Q: The target is a histidine phosphatase family protein from Paraburkholderia sacchari, with this sequence: MSLALALIAHASTRAMRTGTFPNDDPLDARGRSEAVKFLEYWDRPPFARVLSSPMRCAIETAETLGLSATIEPALADMDYGRWRGMRLSDLAEHDPVSLHAWLSDPASAPHGGDTLHELQSRMGRWIDSLTGEGSLIAITHASVIRAALIHALGFDVKAAFELQINPMARFMLVKVRNRRWKLA

The starting design is a 63-residue minibinder: MLEFIIAPDGTLTIINSDDDGEVGATVTFEATEEQVLRLIALAAQNGNLKVEETDDEIIVRPE

Structure prediction before any mutation:
Amino acid sequence: MSLALALIAHASTRAMRTGTFPNDDPLDARGRSEAVKFLEYWDRPPFARVLSSPMRCAIETAETLGLSATIEPALADMDYGRWRGMRLSDLAEHDPVSLHAWLSDPASAPHGGDTLHELQSRMGRWIDSLTGEGSLIAITHASVIRAALIHALGFDVKAAFELQINPMARFMLVKVRNRRWKLA
Amino acid sequence: MLEFIIAPDGTLTIINSDDDGEVGATVTFEATEEQVLRLIALAAQNGNLKVEETDDEIIVRPE
């Protein structure tokens, strides 16, 4: 018996289009169109429980998909601290040392928010805490999905953050129990 | 141990199994060629891989 988790990256926001760090952004018009188009091809599992990141873009993605989602704090995006709302190009011009540190060291938090390691640990604990059988749908963020994949597949966090995840990308994670001989 | 199954429609399935061959987790998604190559390259860091073709799928697994 198994638990199936569908992880869906929220649709586009203006911040994504302008290379701006997230700051609890709503969907833009393109993002809304992306979510509507997704419905044309999505064979939603019946009776799946639906969870959403508390961030506005995820909530609005779930709403556009016609889903009644329960808020799950563990699905929240990385806290970008004082970089929230800043353009990446401006940061690269005015503080390239901090940007380089962030891009090269998963333990760094030059913005004062979450490290990549902290996000990885939060998501790993959440995935391991999931019990039961059936289907879950989780509307979340590319960063959170990367953390989930690294955990499930055993990749080193530094190397696996090269994975590109597009808006509305869907990843199906199935957790299989080896209950009989492990319980003995 | 990671096994990669690449379907003709672009669907990638990755199977993570323990040493006894028991499946612990699978991940399935629509993958680009770039995503497939990067994930296989990450897996290859842990040992040699072999490529097998079946009727409609390409399978990449540890030697």

Where does it sit?

A: The binder's third strand pairs with a target strand, while its first two strands and first helix meet a neighbouring, largely hydrophobic patch. All structures and binding effects here are inferred by computation, and none is measured.

Q: Each step is compared with the best design so far, the reference. What happens with L2F, where the binder's first-strand Leu2 rests against target Leu153 and Phe155?

A: The design is far less likely to bind, by the model. No reliable pose emerges, perhaps because the larger ring cannot fit where leucine does.

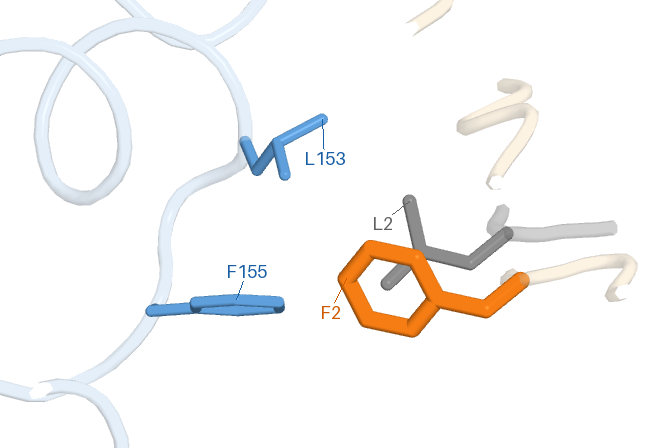
L2F near target Leu153 and Phe155, with the old side chain gray, the new one orange and target residues blue. Each close-up shows one of several predicted models, with close polar atoms joined by dashes; the text follows the consensus of the predictions, so the two can differ.

Q: In the binder's helix, Gln35 hydrogen-bonds to the backbone of target Gln164. What about Q35M?

A: A large predicted loss follows. The binder cannot be placed with confidence, plausibly because methionine lacks the amide that makes this bond.

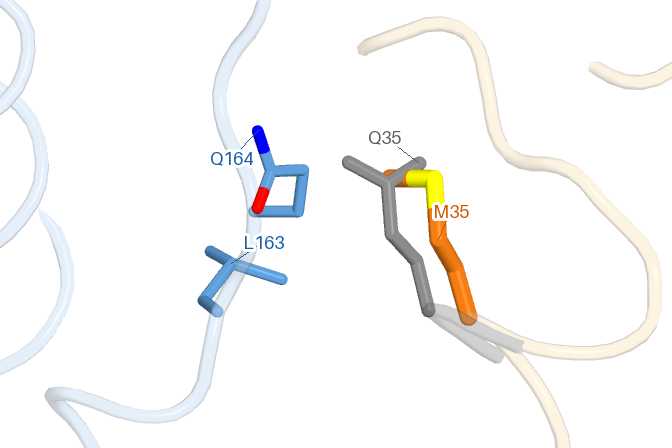
Q35M overlaid on the earlier pose, near target Leu163 and Gln164.

Q: And N16L, on the second strand, where Asn16 hydrogen-bonds to the backbone of target Ala152?

A: The modelled interaction gets weaker. Leucine only grazes target Ala152 and Lys182, which probably fails to repay the lost bond.

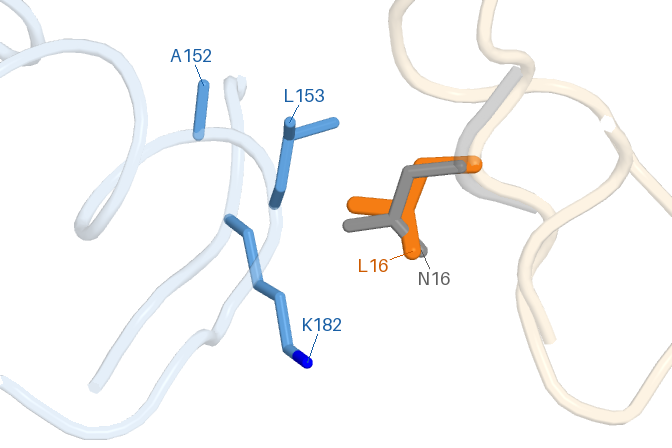
N16L with target Ala152, Leu153 and Lys182.

Q: The binder's loop residue Asp18 just brushes target Asn178. What does D18E do?

A: Predicted binding is essentially unchanged, and aspartate stays. Glutamate finds no lasting partner, so its extra length seems to offer little.

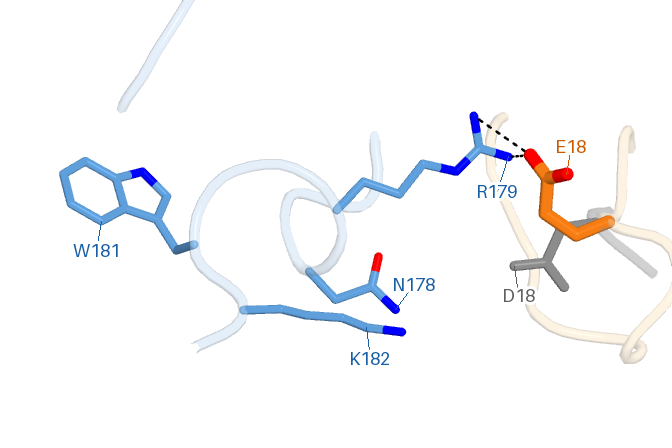
D18E with target Asn178, Arg179, Trp181 and Lys182.

Q: Arg38, in the binder's helix, lies against target Glu162 and forms a salt bridge with it. How does R38N fare?

A: It is a much poorer predicted binder, with no dependable pose. Asparagine is short and neutral, so the missing charge pair is a likely cause.

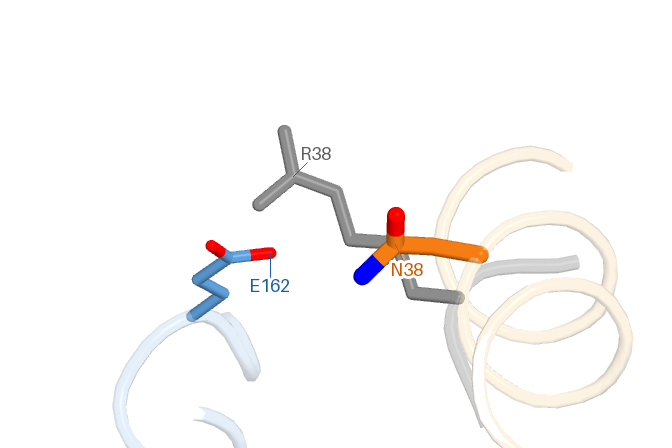
R38N overlaid on the earlier pose, near target Glu162.

Q: What about R38M, at that same contact with target Glu162?

A: Again the predicted loss is large, and the placement uncertain. Methionine keeps much of arginine's length, suggesting that reach alone is insufficient.

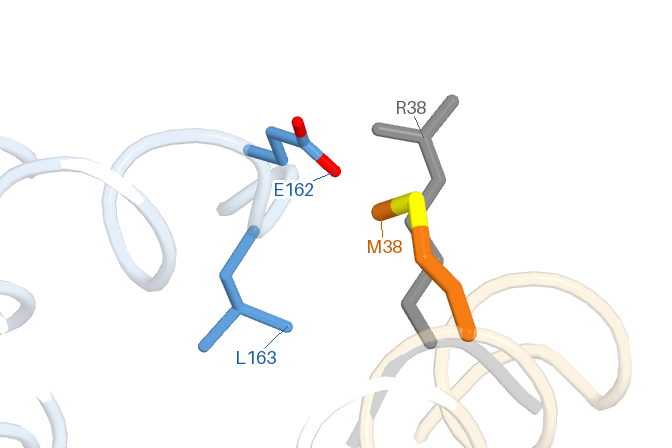
R38M overlaid on the earlier pose, near target Glu162 and Leu163.

Q: Q35P returns to the glutamine bonded to target Gln164. What follows?

A: The modelled interaction gets much weaker, leaving no trustworthy pose. Proline cannot supply the side-chain hydrogen bond and may also distort the helix.

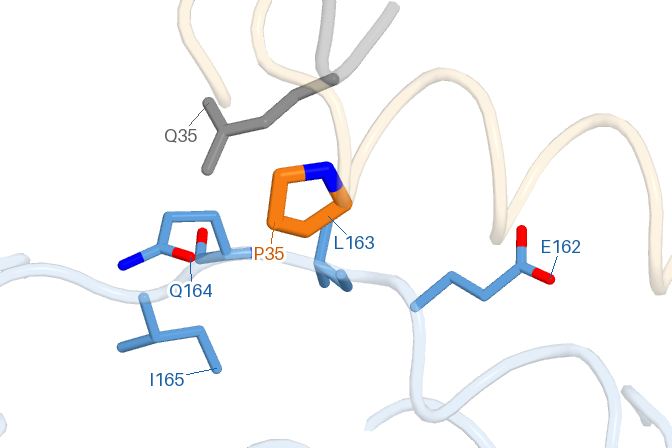
Q35P overlaid on the earlier pose, near target Glu162 through Ile165.

Q: On the binder's third strand, Thr26 pairs backbone to backbone with target Val174. What does T26I bring?

A: A predicted gain, making this the reference. The backbone bond remains, and the contacts show no clear cause. Isoleucine may suit the nearby target valines because it keeps threonine's strand-favoring branch while being more hydrophobic.

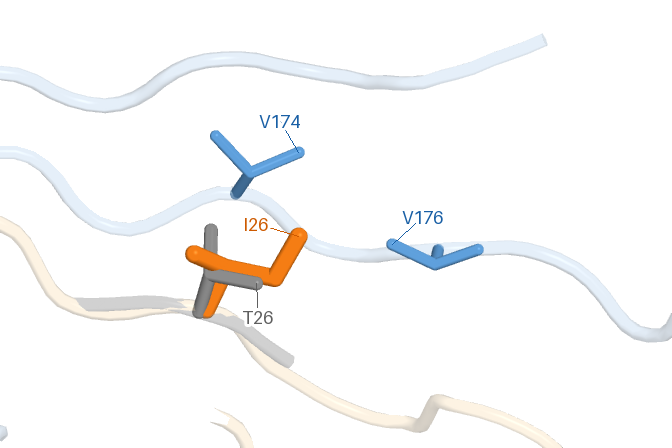
T26I with target Val174 and Val176.

Q: With Ile26 in place, how does R38T, at the salt bridge to target Glu162, turn out?

A: By the model, binding becomes far less likely. There is no convincing pose, presumably because threonine has neither arginine's reach nor its charge.

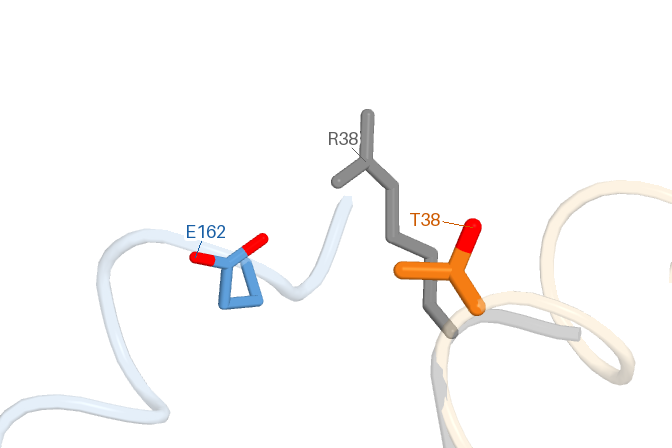
R38T overlaid on the earlier pose, near target Glu162.

Q: And R38I, replacing the same salt-bridging arginine?

A: This too is a far poorer predicted binder without a settled pose. All four replacements remove the positive charge facing target Glu162, the simplest shared explanation.

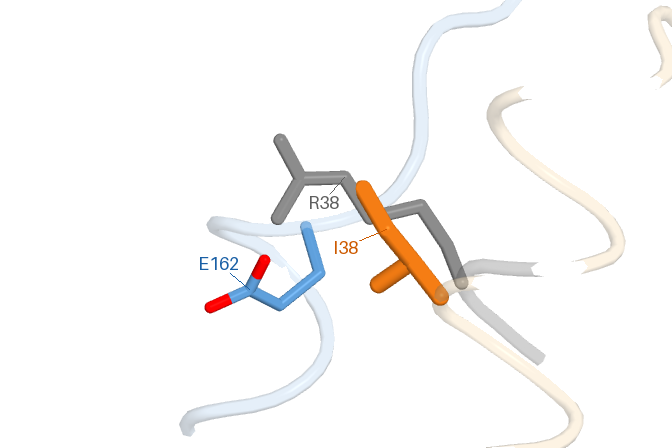
R38I overlaid on the earlier pose, near target Glu162.

Q: Ala25, on the binder's third strand, sits against target Ala152. What about A25V?

A: The modelled interaction gets stronger, so Val25 joins Ile26 in the reference. Valine only skims target Ala152 and Val174, and binder Val27 loses contact with target Leu149. Added packing therefore does not explain it, though valine's preference for strands might.

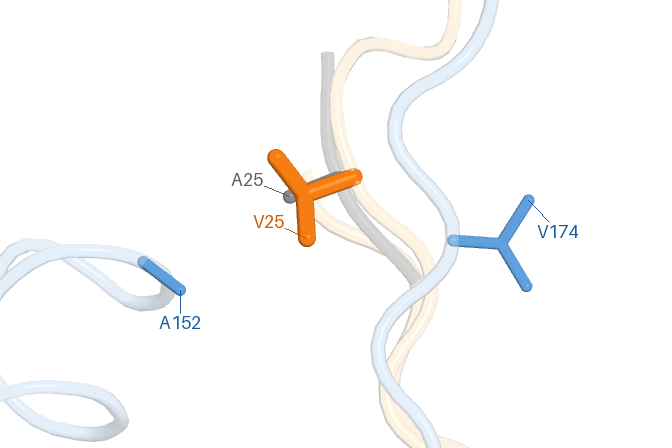
A25V with target Ala152 and Val174.

Q: What does I14K do on the second strand, where Ile14 presses against target Leu153?

A: It causes a large predicted loss, and no reliable pose remains. Burying a charge against leucine is probably costly.

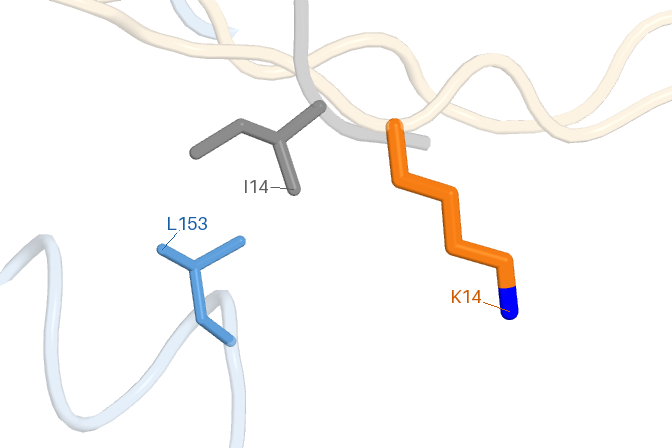
I14K overlaid on the earlier pose, near target Leu153.

Q: Binder Ile26 now touches target Val176 as well as pairing with Val174. How does I26E compare?

A: It is a poorer predicted binder. The backbone bond survives, but the Val176 contact goes, suggesting that a hydrophobic side chain fits better. Elsewhere, binder Asn16 gains a hydrogen bond and packing with target Leu153, and binder Val25 meets target Ala152, while binder Gln35 and Leu42 lose target Gln164 and Phe155, respectively.

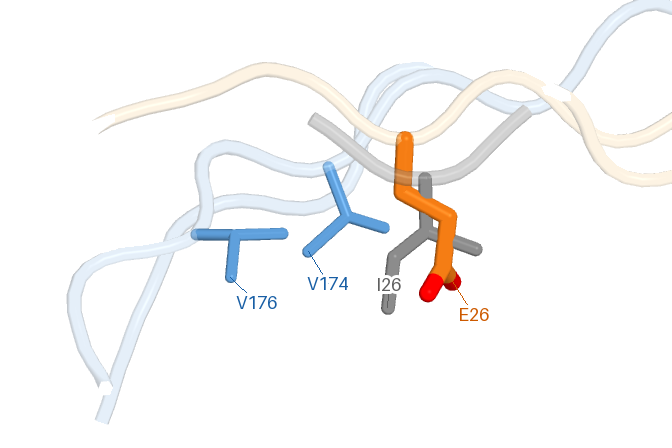
I26E with target Val174 and Val176.

Q: Further along that binder strand, Thr28 shares a backbone hydrogen bond with target Met172. What about T28E?

A: The design is far more likely to bind, by the model, and becomes the reference. Glu28 keeps the backbone bond, and the new contacts arise elsewhere: binder Asn16 meets target Leu183, binder Val25 meets target Trp181, and binder Asp18 forms a salt bridge with target Arg179. These may account for the gain, though how glutamate brings them about is unclear.

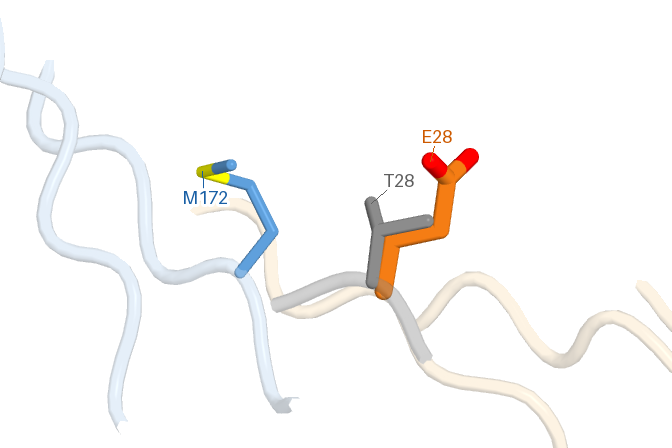
T28E with target Met172.

Q: What happens with V25P, at the valine resting on target Trp181?

A: The modelled interaction gets much weaker. The pose shifts, putting proline against target Glu93. Binder Asn16 and Asp18 lose their new partners, and binder Gly24 loses its backbone bond to target Val176. Proline probably disrupts the pairing strand.

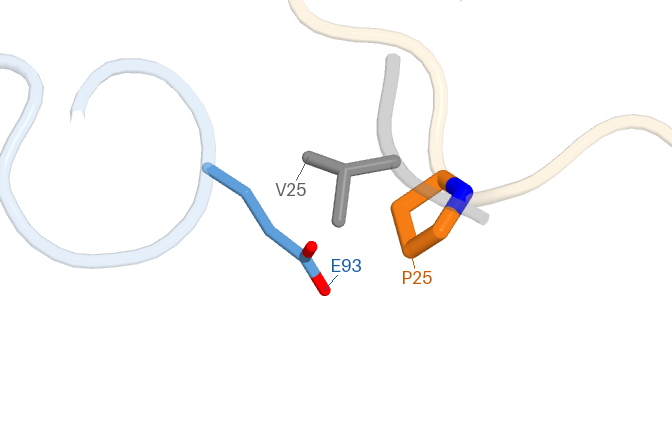
V25P near target Glu93, with the old binder overlaid on the new pose.

Q: And D18N, where the reference has its salt bridge to target Arg179?

A: The predicted loss is large. Asparagine holds no steady contact, and although binder Glu22 picks up target Arg180, the packing on target Leu183 and Trp181 disappears. Since the two side chains are similar in size, charge probably matters here.

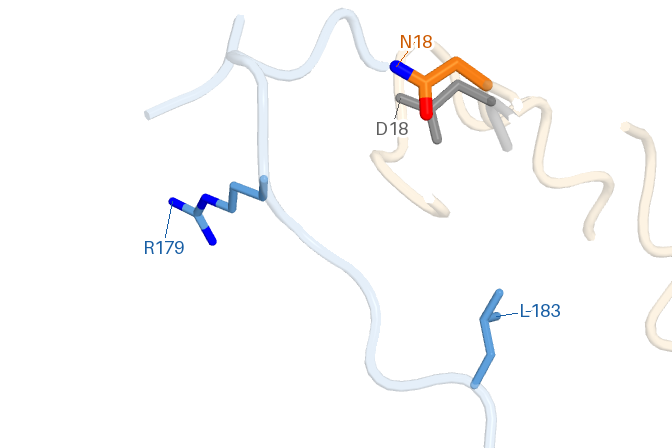
D18N with target Arg179 and Leu183.

Q: Binder Glu28 pairs with target Met172 through its backbone. What does E28D do?

A: It makes a much poorer predicted binder. That bond persists, but binder Asn16, Val25 and Val27 lose target Leu183, Trp181 and Leu149, respectively. Charge alone seems insufficient; aspartate's shorter reach or poorer fit in strands may be responsible.

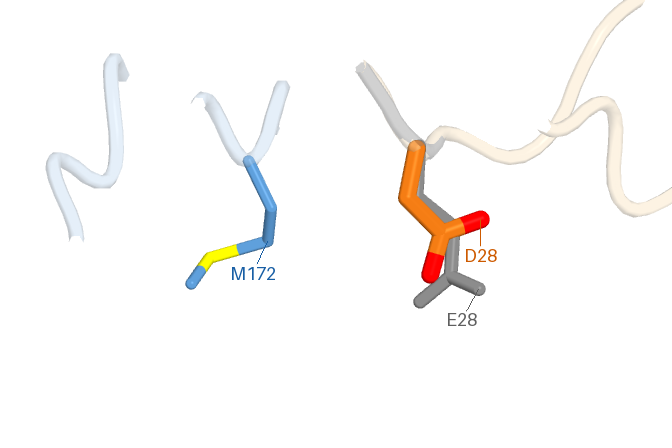
E28D with target Met172.

Q: Which design comes out best overall?

A: The one carrying A25V, T26I and T28E, a far better predicted binder than the start, with a confidently modelled interface: MLEFIIAPDGTLTIINSDDDGEVGVIVEFEATEEQVLRLIALAAQNGNLKVEETDDEIIVRPE

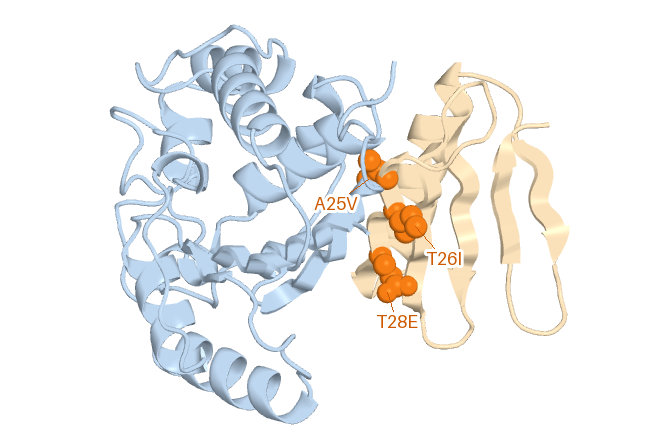
The final complex, with the target pale blue, the binder pale orange and side chains that differ from the start as orange spheres.

Q: What does this target want from a binder?

A: The predictions favor a strand whose positions 24, 26 and 28 pair with the backbones of target Val176, Val174 and Met172. They prefer branched hydrophobic residues at 25 and 26, and glutamate over threonine or aspartate at 28.

Beside that strand, binder Leu2, Ile14, Val27, Leu39 and Leu42 cover the hydrophobic patch around target Leu153 and Phe155, and binder Phe29 meets target Phe171. Of these, only positions 2 and 14 are tested by replacement.

The favored polar residues are binder Asn16 and Gln35, which bond to the target backbone, Arg38 facing target Glu162, and a negative charge at binder position 18 facing target Arg179. The predictions disfavor removing those polar groups, as well as phenylalanine at 2, lysine at 14, glutamate at 26 and proline at 25 or 35.